# Fitting a minibinder to an archaeal bis(5'-nucleosyl)-tetraphosphatase

A tyrosine stands in a loop of our target, an archaeal asymmetrical bis(5'-nucleosyl)-tetraphosphatase, with a lysine beside it and more tyrosines on a nearby strand. What should a 72-residue minibinder offer such a surface? Every structure and outcome here is a model's prediction, untested by experiment.

Target sequence: MVDERSAGAVVFIMSSNGSGKPEYLLLHYTAGHWDFPKGNIEAGETEKEAAAREIREETGIADVEFVEGFRQIISYRYRKARRLVNKEVVLFLARTKTRDVTISHEHIGFAWKDYDEAMKQLTYKNAKSLLEAAAQFMMKKEKQQAA

Starting binder: QLTEEEEDEADNFEEAFLEAAEESPDDIEVEFKGRWYSPREVYENYSEEEIRRDFPGVDAEYMMEMLRRVVQ

Structure prediction before any mutation:
């Protein structure tokens, strides 16, 4: 039923200033839009293996730690060569301690932005909704751990 | 005025359509309201006002700008 699958993540780093607020990694794609790192799942990979590989390939970041329990799916339907294709993109939430980014040739830039600035910069509603879900998830998890 | 379902449909179409334009503007079609569109067909045959009319809920100016960048 699902014909094509991709994986990626909302990548965040905690502020070094001790404010405790996350900053999110946004990539500026050559097509002009801003989005999170993602790419096709290769044969034999788990979803998280693909997400980690794509993050490393696109940004150089190799130390991601996935936040347990966060997994979101965005679905598309399109037609290619008159065949209907169902595509699924699986998105995780990943922490890094690495702020240095080396973008791939698929991108023209990157930025670390706090929640409000990232919401303004992201191009698509699906990416904005994903960021909102990630932020809410982190707040809920903080509250549960503080209890 | 668009319903929440109509807004969601337009948002999903816009994202899928612009990703298709980036990957293969001539070979991929995306459905909107029962009709199938290729990025090149829209870029070459629609004005911004026609896009606003026929794709309610889509940001017509943004779509034209993105198509101009990637369909070339």
């Amino acid at each position: 039923m699902v014909d094509e699958r991709s994986a990626g993540a909302v990548v965040f780093i905690m502020s070094s200033n001790g404010s405790g607020k996350p900053e999110y990694l946004l990539l500026h794609y050559t097509a002009g839009h801003w989005d999170f790192p993602k790419g096709n799942i290769e044969a034999g990979e788990t979803e998280k293996e693909a997400a980690a590989r794509e993050i490393r390939e696109e940004t150089g970041i190799a130390d991601v730690e996935f936040v347990e329990g966060f997994r979101q799916i965005i679905s598309y339907r399109y037609r290619k060569a008159r065949r209907l294709v169902n595509k699924e993109v699986v998105l995780f939430l990943a922490r890094t301690k690495t702020r240095d980014v080396t973008i791939s040739h698929e991108h023209i830039g990157f930025a670390w932005k706090d929640y409000d600035e990232a919401m303004k910069q992201l191009t698509y509603k699906n990416a904005k909704s994903l960021l909102e879900a990630a932020a809410q998830f982190m707040m809920k998890k903080e509250k549960q751990q503080a209890a | 005025q668009l319903t929440e379902e109509e807004e969601d449909e337009a948002d999903n179409f816009e994202e899928a359509f612009l990703e298709a334009a980036e990957e293969s503007p001539d070979d991929i079609e995306v459905e909107f309201k029962g009709r199938w569109y290729s990025p090149r067909e829209v870029y070459e045959n629609y004005s911004e006002e026609e896009i606003r009319r026929d794709f309610p809920g889509v940001d017509a100016e943004y779509m034209m700008e993105m198509l101009r960048r990637v369909v070339q």

That loop residue is the target's Tyr124. The binder's first helix runs past it, its strands meet the target around Tyr78, and its fourth helix lies near the target's Ala31. All swaps are in the binder, and each variant is compared with the parent sequence, the best design so far.

## 1. Ala16Met

Binder Ala16, in the first helix, rests against target Tyr76. What does a longer side chain do here?

Prediction: The variant comes out ahead and becomes the parent sequence. Methionine reaches both Tyr76 and Tyr78 on the target, and the added nonpolar contact probably outweighs a lost hydrogen bond from binder Glu19 to Tyr76.

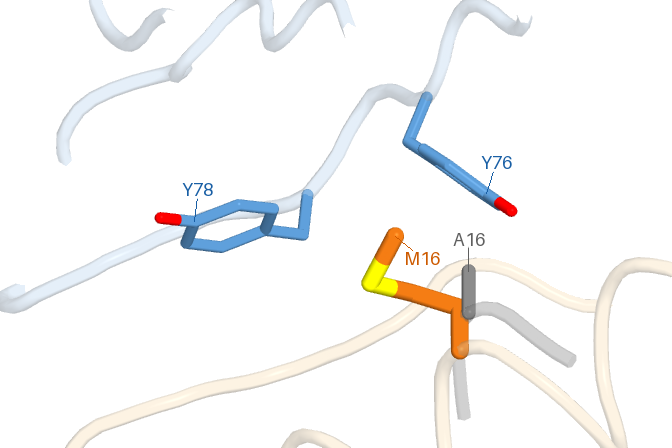
Ala16Met beside Tyr76 and Tyr78, with the old side chain gray, the new one orange and target residues blue. These views use one predicted model apiece and draw its polar contacts as dashes; the text counts only contacts that most of the models share.

## 2. Asp8Asn + Glu14Asn + Leu18Ile

Binder Asp8 forms a salt bridge with target Lys125, while Glu14 grazes target Tyr124 and Leu18 leans on it. What if all three change?

Prediction: The swaps are tolerated without gain, so the parent stays. The new residues make only glancing contact, but binder Glu7 now pairs with Lys125, perhaps compensating for Asp8.

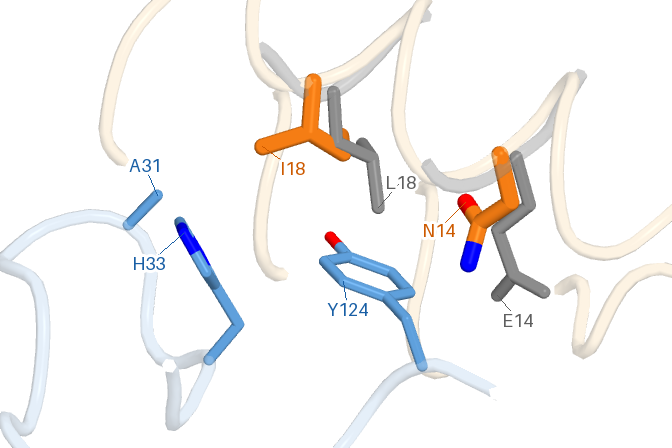
Leu18Ile and Glu14Asn near target Ala31, His33 and Tyr124.

## 3. Tyr62Phe

Binder Tyr62, in the fourth helix, lies against target Thr123. Does its hydroxyl matter?

Prediction: Modelled binding hardly changes, and Tyr62 stays. Phenylalanine keeps the Thr123 contact, suggesting that the ring suffices.

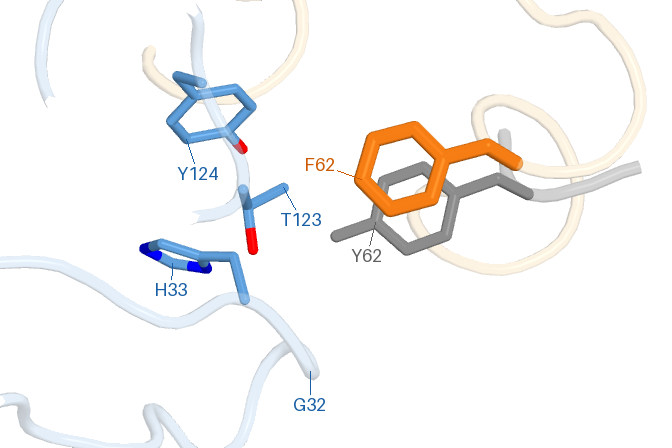
Tyr62Phe with target Gly32, His33, Thr123 and Tyr124.

## 4. Glu14Asp + Leu18Asn + Arg69Gln

Binder Glu14 and Leu18 adjoin target Tyr124, and Arg69 brushes target Ala31 and Gly32. How do shorter, polar residues fare?

Prediction: The variant finishes level and is not kept. Asp14 and Asn18 only skim Tyr124, and Gln69 finds no steady partner, so the original contacts seem to contribute little.

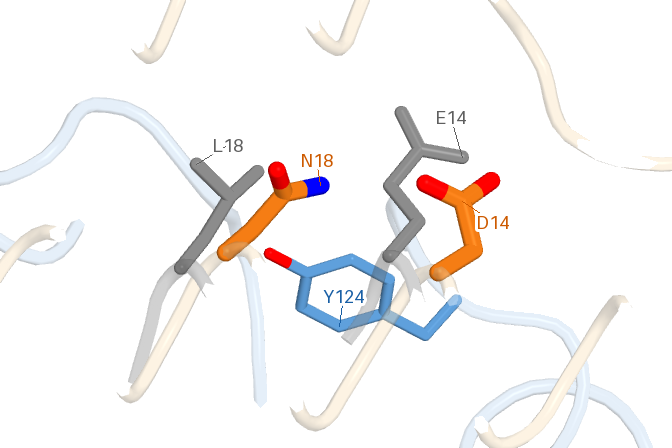
Leu18Asn and Glu14Asp beside target Tyr124.

## 5. Glu15Ile

Binder Glu15 hydrogen-bonds to target Tyr76 and Asn126 and touches Tyr124, but sits near the like-charged Asp35. What happens with a nonpolar replacement?

Prediction: Predicted binding is much weaker, and the swap is dropped. Isoleucine touches Tyr124 and Asn126 but loses the hydrogen bonds and all contact with Tyr76. Its short, branched shape may be unable to span this space.

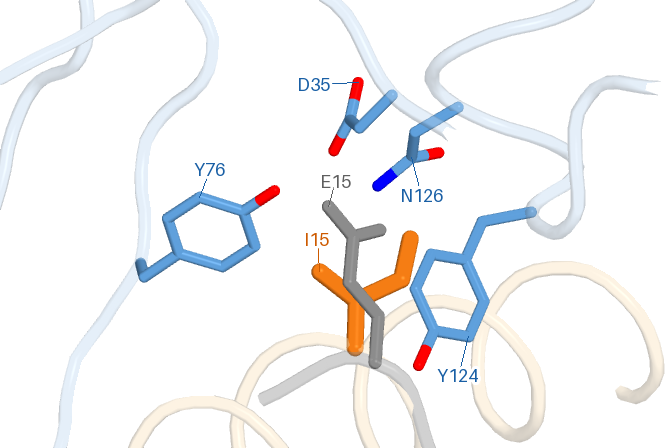
Glu15Ile among target Asp35, Tyr76, Tyr124 and Asn126.

## 6. Glu14Gln + Met16Ala + Trp36Phe

Binder Glu14 skims target Tyr124, and Met16 touches target Tyr76 and Tyr78. Trp36, on the second strand, covers the target's Tyr78, Arg79 and Leu84. What follows from an amide and two smaller side chains?

Prediction: The combination comes out behind and is set aside. Gln14 and Phe36 keep the same neighbors, but Ala16 no longer reaches Tyr78. Undoing the first variant's gain probably contributes, and the smaller ring may too.

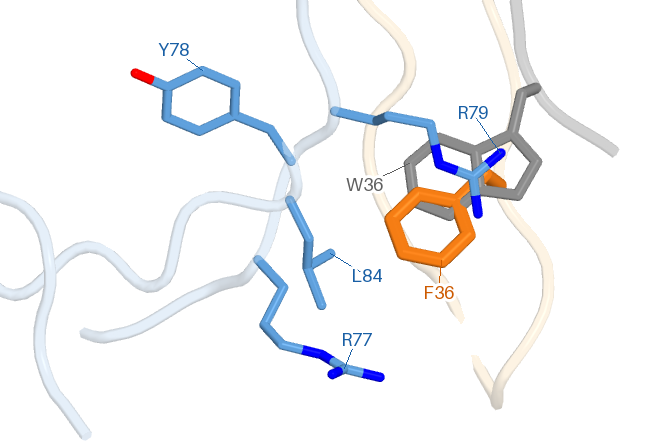
Trp36Phe against target Arg77, Tyr78, Arg79 and Leu84.

## 7. Trp36Gln

Binder Trp36 lies across target Tyr78, Arg79 and Leu84. Can a polar, flexible residue take its place?

Prediction: The variant is far less likely to bind, by the model, and Trp36 stays. No reliable bound arrangement emerges. Since phenylalanine preserved these contacts, the patch appears to need a broad, nonpolar ring.

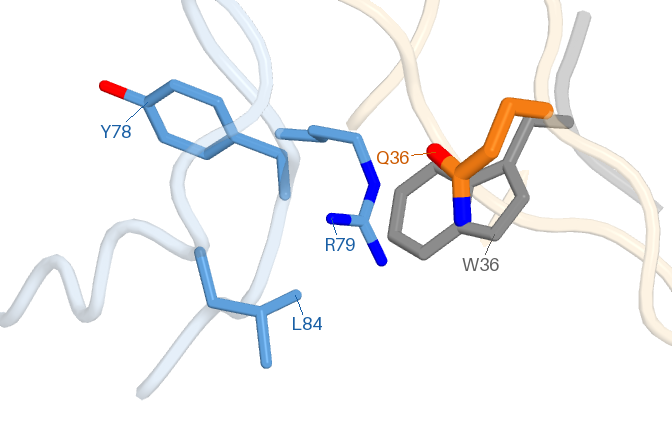
Trp36Gln with target Tyr78, Arg79 and Leu84.

## 8. Glu22Ser

Binder Glu22, further along the first helix, touches target Ala31. What does shortening it do?

Prediction: The swap is tolerated but brings no benefit, so the parent stays. Serine scarcely reaches Ala31, which suggests that this contact is peripheral.

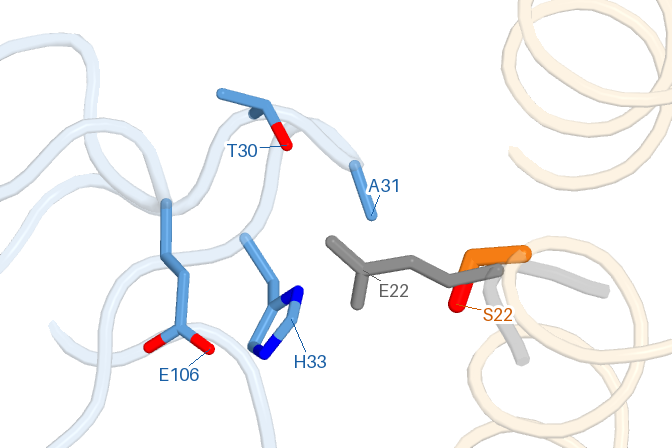
Glu22Ser near target Thr30, Ala31, His33 and Glu106.

## 9. Asp11Glu + Glu19Gln + Glu29Asn

Binder Asp11 touches target Lys125, and Glu19 pairs with target Lys38. Glu29, on the first strand, meets target Arg79 through a salt bridge and backbone hydrogen bonding. What if one acid lengthens and two become amides?

Prediction: The set is predicted to be severely damaging and is discarded. The model cannot place the binder with confidence. Neutralizing the partners of Lys38 and Arg79 is a plausible cause, though no swap is isolated.

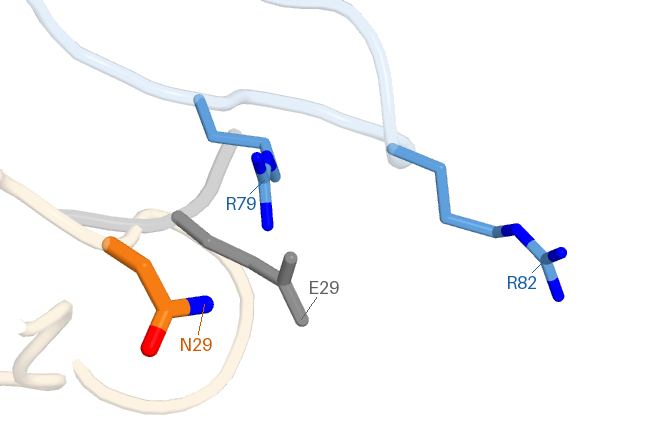
Glu29Asn beside target Arg79 and Arg82.

## 10. Glu14Tyr

Binder Glu14 makes only fleeting contact with target Tyr124. What about a ring beside that ring?

Prediction: Computed binding is essentially unchanged, and Glu14 stays. Tyr14 does settle against Tyr124, but an added contact need not bring an advantage.

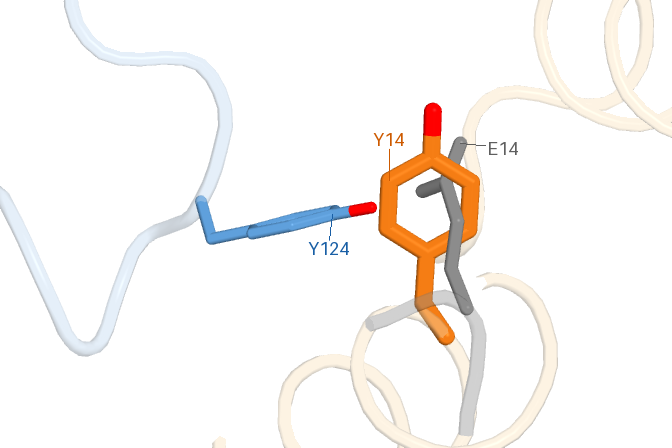
Glu14Tyr next to target Tyr124.

## 11. Ile28Phe + Glu29Trp + Met66Leu

Binder Ile28 nestles against target Tyr78 and Lys80, Glu29 pairs with target Arg79, and Met66 touches target Ala31 and Gly32. How do two aromatics on the strand and a leucine in the helix fare?

Prediction: The variant falls far behind, with no dependable docked structure, and is dropped. The rings may crowd the strand pairing. This is also another setback that removes Glu29's charge, again alongside other swaps.

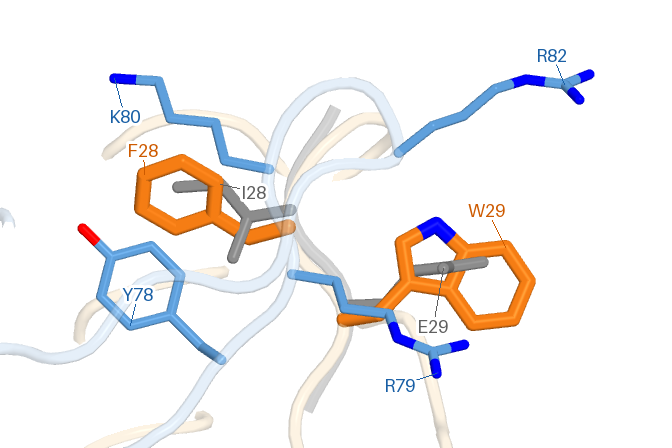
Ile28Phe and Glu29Trp with target Tyr78, Arg79, Lys80 and Arg82.

## 12. Leu18Val + Ile28Arg + Met63Leu

Binder Leu18 touches target Tyr124, Ile28 touches target Tyr78 and Lys80, and Met63 has no steady target partner. What happens when this set brings a positive charge to the strand?

Prediction: The swaps are predicted to boost binding greatly, giving a new parent sequence. Arg28 lies along Tyr78 and hydrogen-bonds to it, despite the like charge of target Lys87 nearby. Val18 makes light contact and Leu63 none, while binder Asp11 gains a hydrogen bond to the target's Lys125 backbone. Arginine's mix of reach and polarity is an appealing explanation, but the credit belongs to the set.

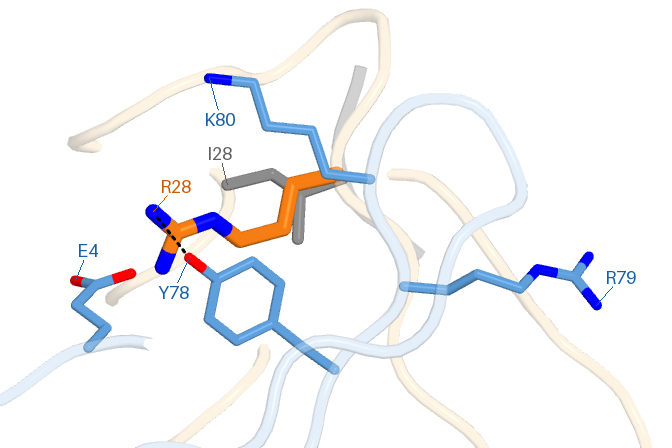
Ile28Arg among target Glu4, Tyr78, Arg79 and Lys80.

## 13. Glu14Leu + Glu15Met + Gln72Gly

Binder Glu14 and Glu15 now both touch target Tyr124. Glu15 also hydrogen-bonds to target Asn126 and lies near Asp35, while terminal Gln72 has no steady contact. What if both acids turn nonpolar and the last side chain goes?

Prediction: The combination is predicted to be advantageous and is carried forward. Leu14 rests on Tyr124, Met15 spans Tyr76 and Tyr124, and Gly72 stays clear of the target. Methionine removes the repulsion with Asp35 while reaching a ring that isoleucine missed, which may explain part of the gain.

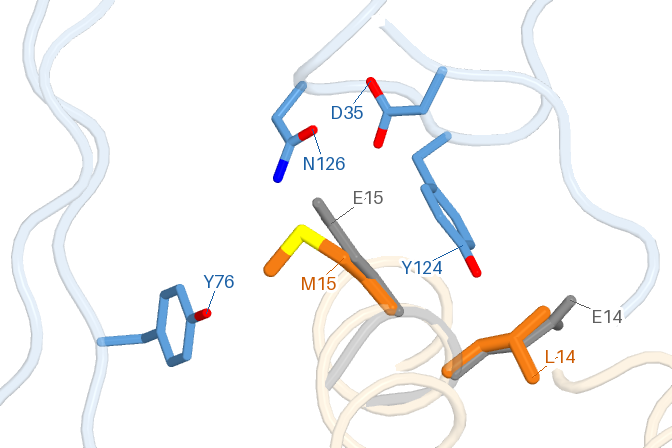
Glu15Met and Glu14Leu with target Asp35, Tyr76, Tyr124 and Asn126.

## 14. Met15Ser + Glu19Asp + Arg28Tyr

Binder Met15 touches target Tyr76 and Tyr124. Glu19 pairs with target Lys38 and Lys87 and hydrogen-bonds to Tyr76, while Arg28 hydrogen-bonds to target Tyr78. What do two shorter residues and a ring offer?

Prediction: Predicted binding is weaker, so the parent stays. Ser15, Asp19 and Tyr28 hydrogen-bond to target Asn126, Tyr78 and Glu4, respectively. Yet neither shortened residue reaches Tyr76, and the Lys38 salt bridge disappears, losses that may outweigh the new bonds.

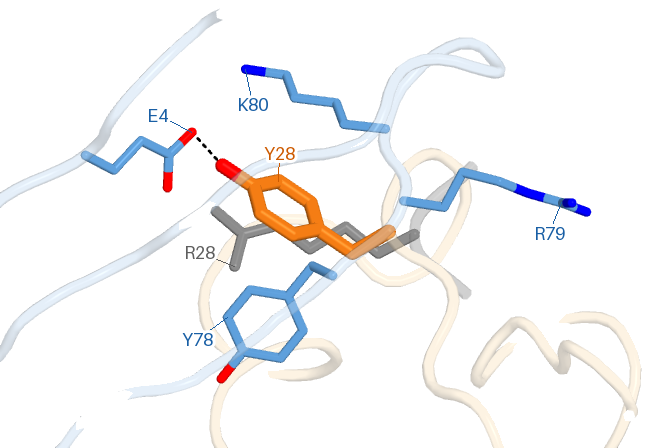
Arg28Tyr near target Glu4, Tyr78, Arg79 and Lys80.

## 15. Glu22Arg + Asp27Leu + Arg28Gln

Binder Glu22 touches target Ala31. Asp27, in a loop, touches target Lys80 and bonds backbone to backbone with Ala81, while Arg28 hydrogen-bonds to target Tyr78. What does rearranging these charges do?

Prediction: The variant is less likely to bind, by the model, and is not kept. Arg22 approaches the positive target Lys38, Leu27 keeps the backbone bond but leaves Lys80, and Gln28 lacks the Tyr78 hydrogen bond. Any of these could contribute.

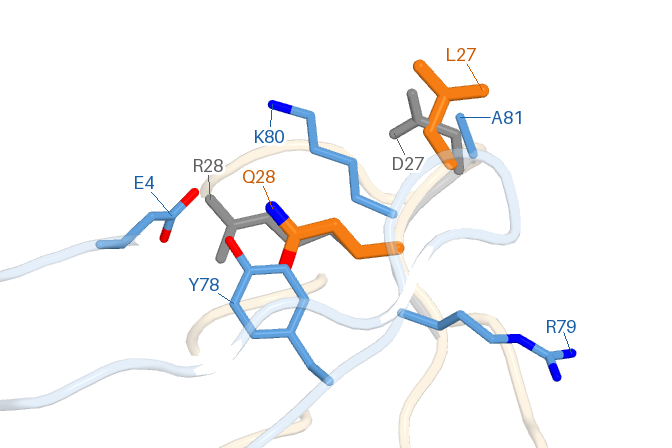
Arg28Gln and Asp27Leu with target Glu4, Tyr78, Arg79, Lys80 and Ala81.

## 16. Leu14Ile

Binder Leu14 sits against target Tyr124. Does the position of its branch matter?

Prediction: The two come out about even, and Leu14 stays. Isoleucine touches the same ring, consistent with a permissive position.

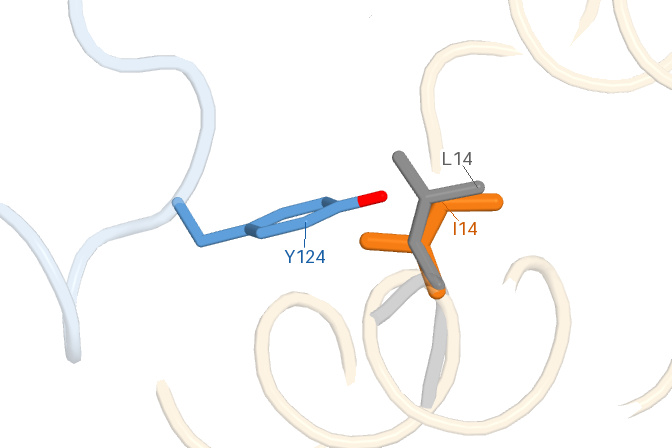
Leu14Ile beside target Tyr124.

## 17. Met15Glu + Phe17Met + Tyr62Phe

Binder Met15 touches target Tyr76 and Tyr124, Phe17 has no steady target contact, and Tyr62 hydrogen-bonds to the target's His33 backbone. What happens when glutamate returns in this company?

Prediction: The set is tolerated, with no gain, and the parent stays. Glu15 touches both rings and hydrogen-bonds to Tyr76 and Asn126, perhaps offsetting repulsion from Asp35. Phe62 rests against target Gly32 and His33, and Met17 stays out of the interface. Methionine is apparently not the only workable choice at 15.

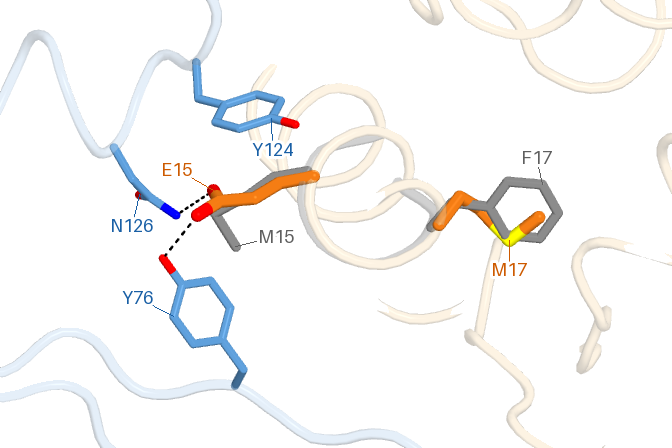
Met15Glu and Phe17Met near target Tyr76, Tyr124 and Asn126.

## 18. Glu7Asp + Val18Leu + Arg69Lys

Binder Glu7 pairs with target Lys125, Val18 touches target His33, and Arg69 hydrogen-bonds to the target's Ala31 backbone. How do three conservative swaps fare?

Prediction: Together they are predicted to diminish binding and are dropped. Asp7 keeps the salt bridge, but Leu18 leaves His33, Lys69 loses its hold, and binder Tyr62 loses its Gly32 and His33 contacts. A looser fit along this target segment may be responsible.

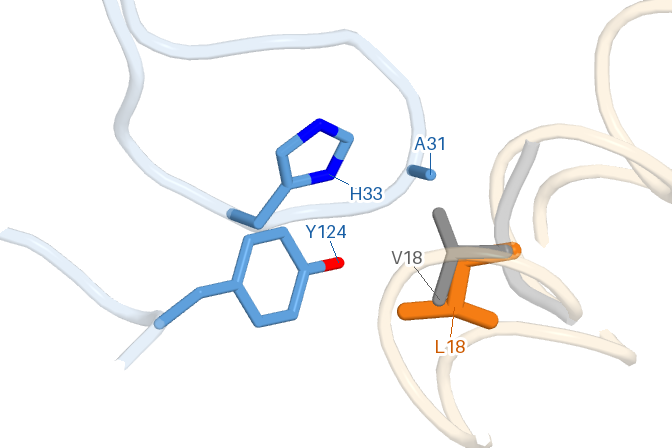
Val18Leu with target Ala31, His33 and Tyr124.

## What does this target want from a binder?

The best design is variant 13, predicted to bind far more strongly than the start, with a confidently modelled interface. It carries Glu14Leu + Glu15Met + Ala16Met + Leu18Val + Ile28Arg + Met63Leu + Gln72Gly.

Final binder: QLTEEEEDEADNFLMMFVEAAEESPDDREVEFKGRWYSPREVYENYSEEEIRRDFPGVDAEYLMEMLRRVVG

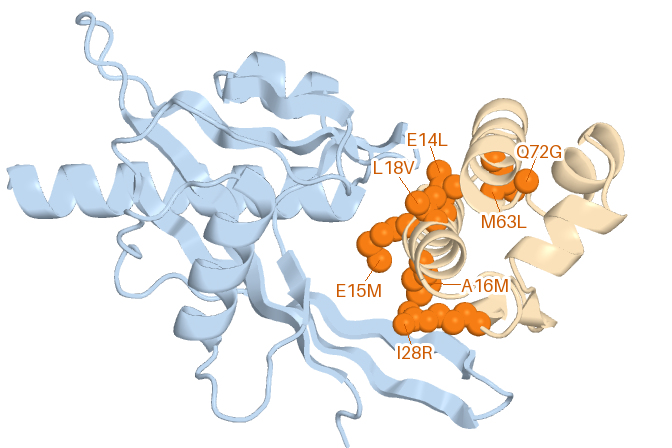
The final complex, with the target pale blue, the binder pale orange and side chains that differ from the start as orange spheres.

The predictions favor long, flexible side chains against the target's tyrosines: methionine at binder position 16, and methionine or glutamate at 15. They favor a large aromatic at 36, over target Tyr78, Arg79 and Leu84. Arginine at 28 and valine at 18 belong to the largest gain, although neither is tested alone.

Around this core, the favored design sets acids against the target's positive residues: Glu7 and Asp8 with Lys125, Glu19 with Lys38 and Lys87, Glu29 with Arg79, and Glu31 with Arg77. Binder positions 27 and 29 add backbone hydrogen bonds, and the fourth helix rests along target Ala31 to His33. Position 14 accepts varied residues, 22 tolerates serine, and 62 takes tyrosine or phenylalanine.

The predictions argue most clearly against isoleucine at 15 and glutamine at 36. Less certainly, because the swaps come in groups, they discourage neutralizing Glu19 or Glu29, shortening the residues that reach target Tyr76, and placing aromatics at 28 and 29.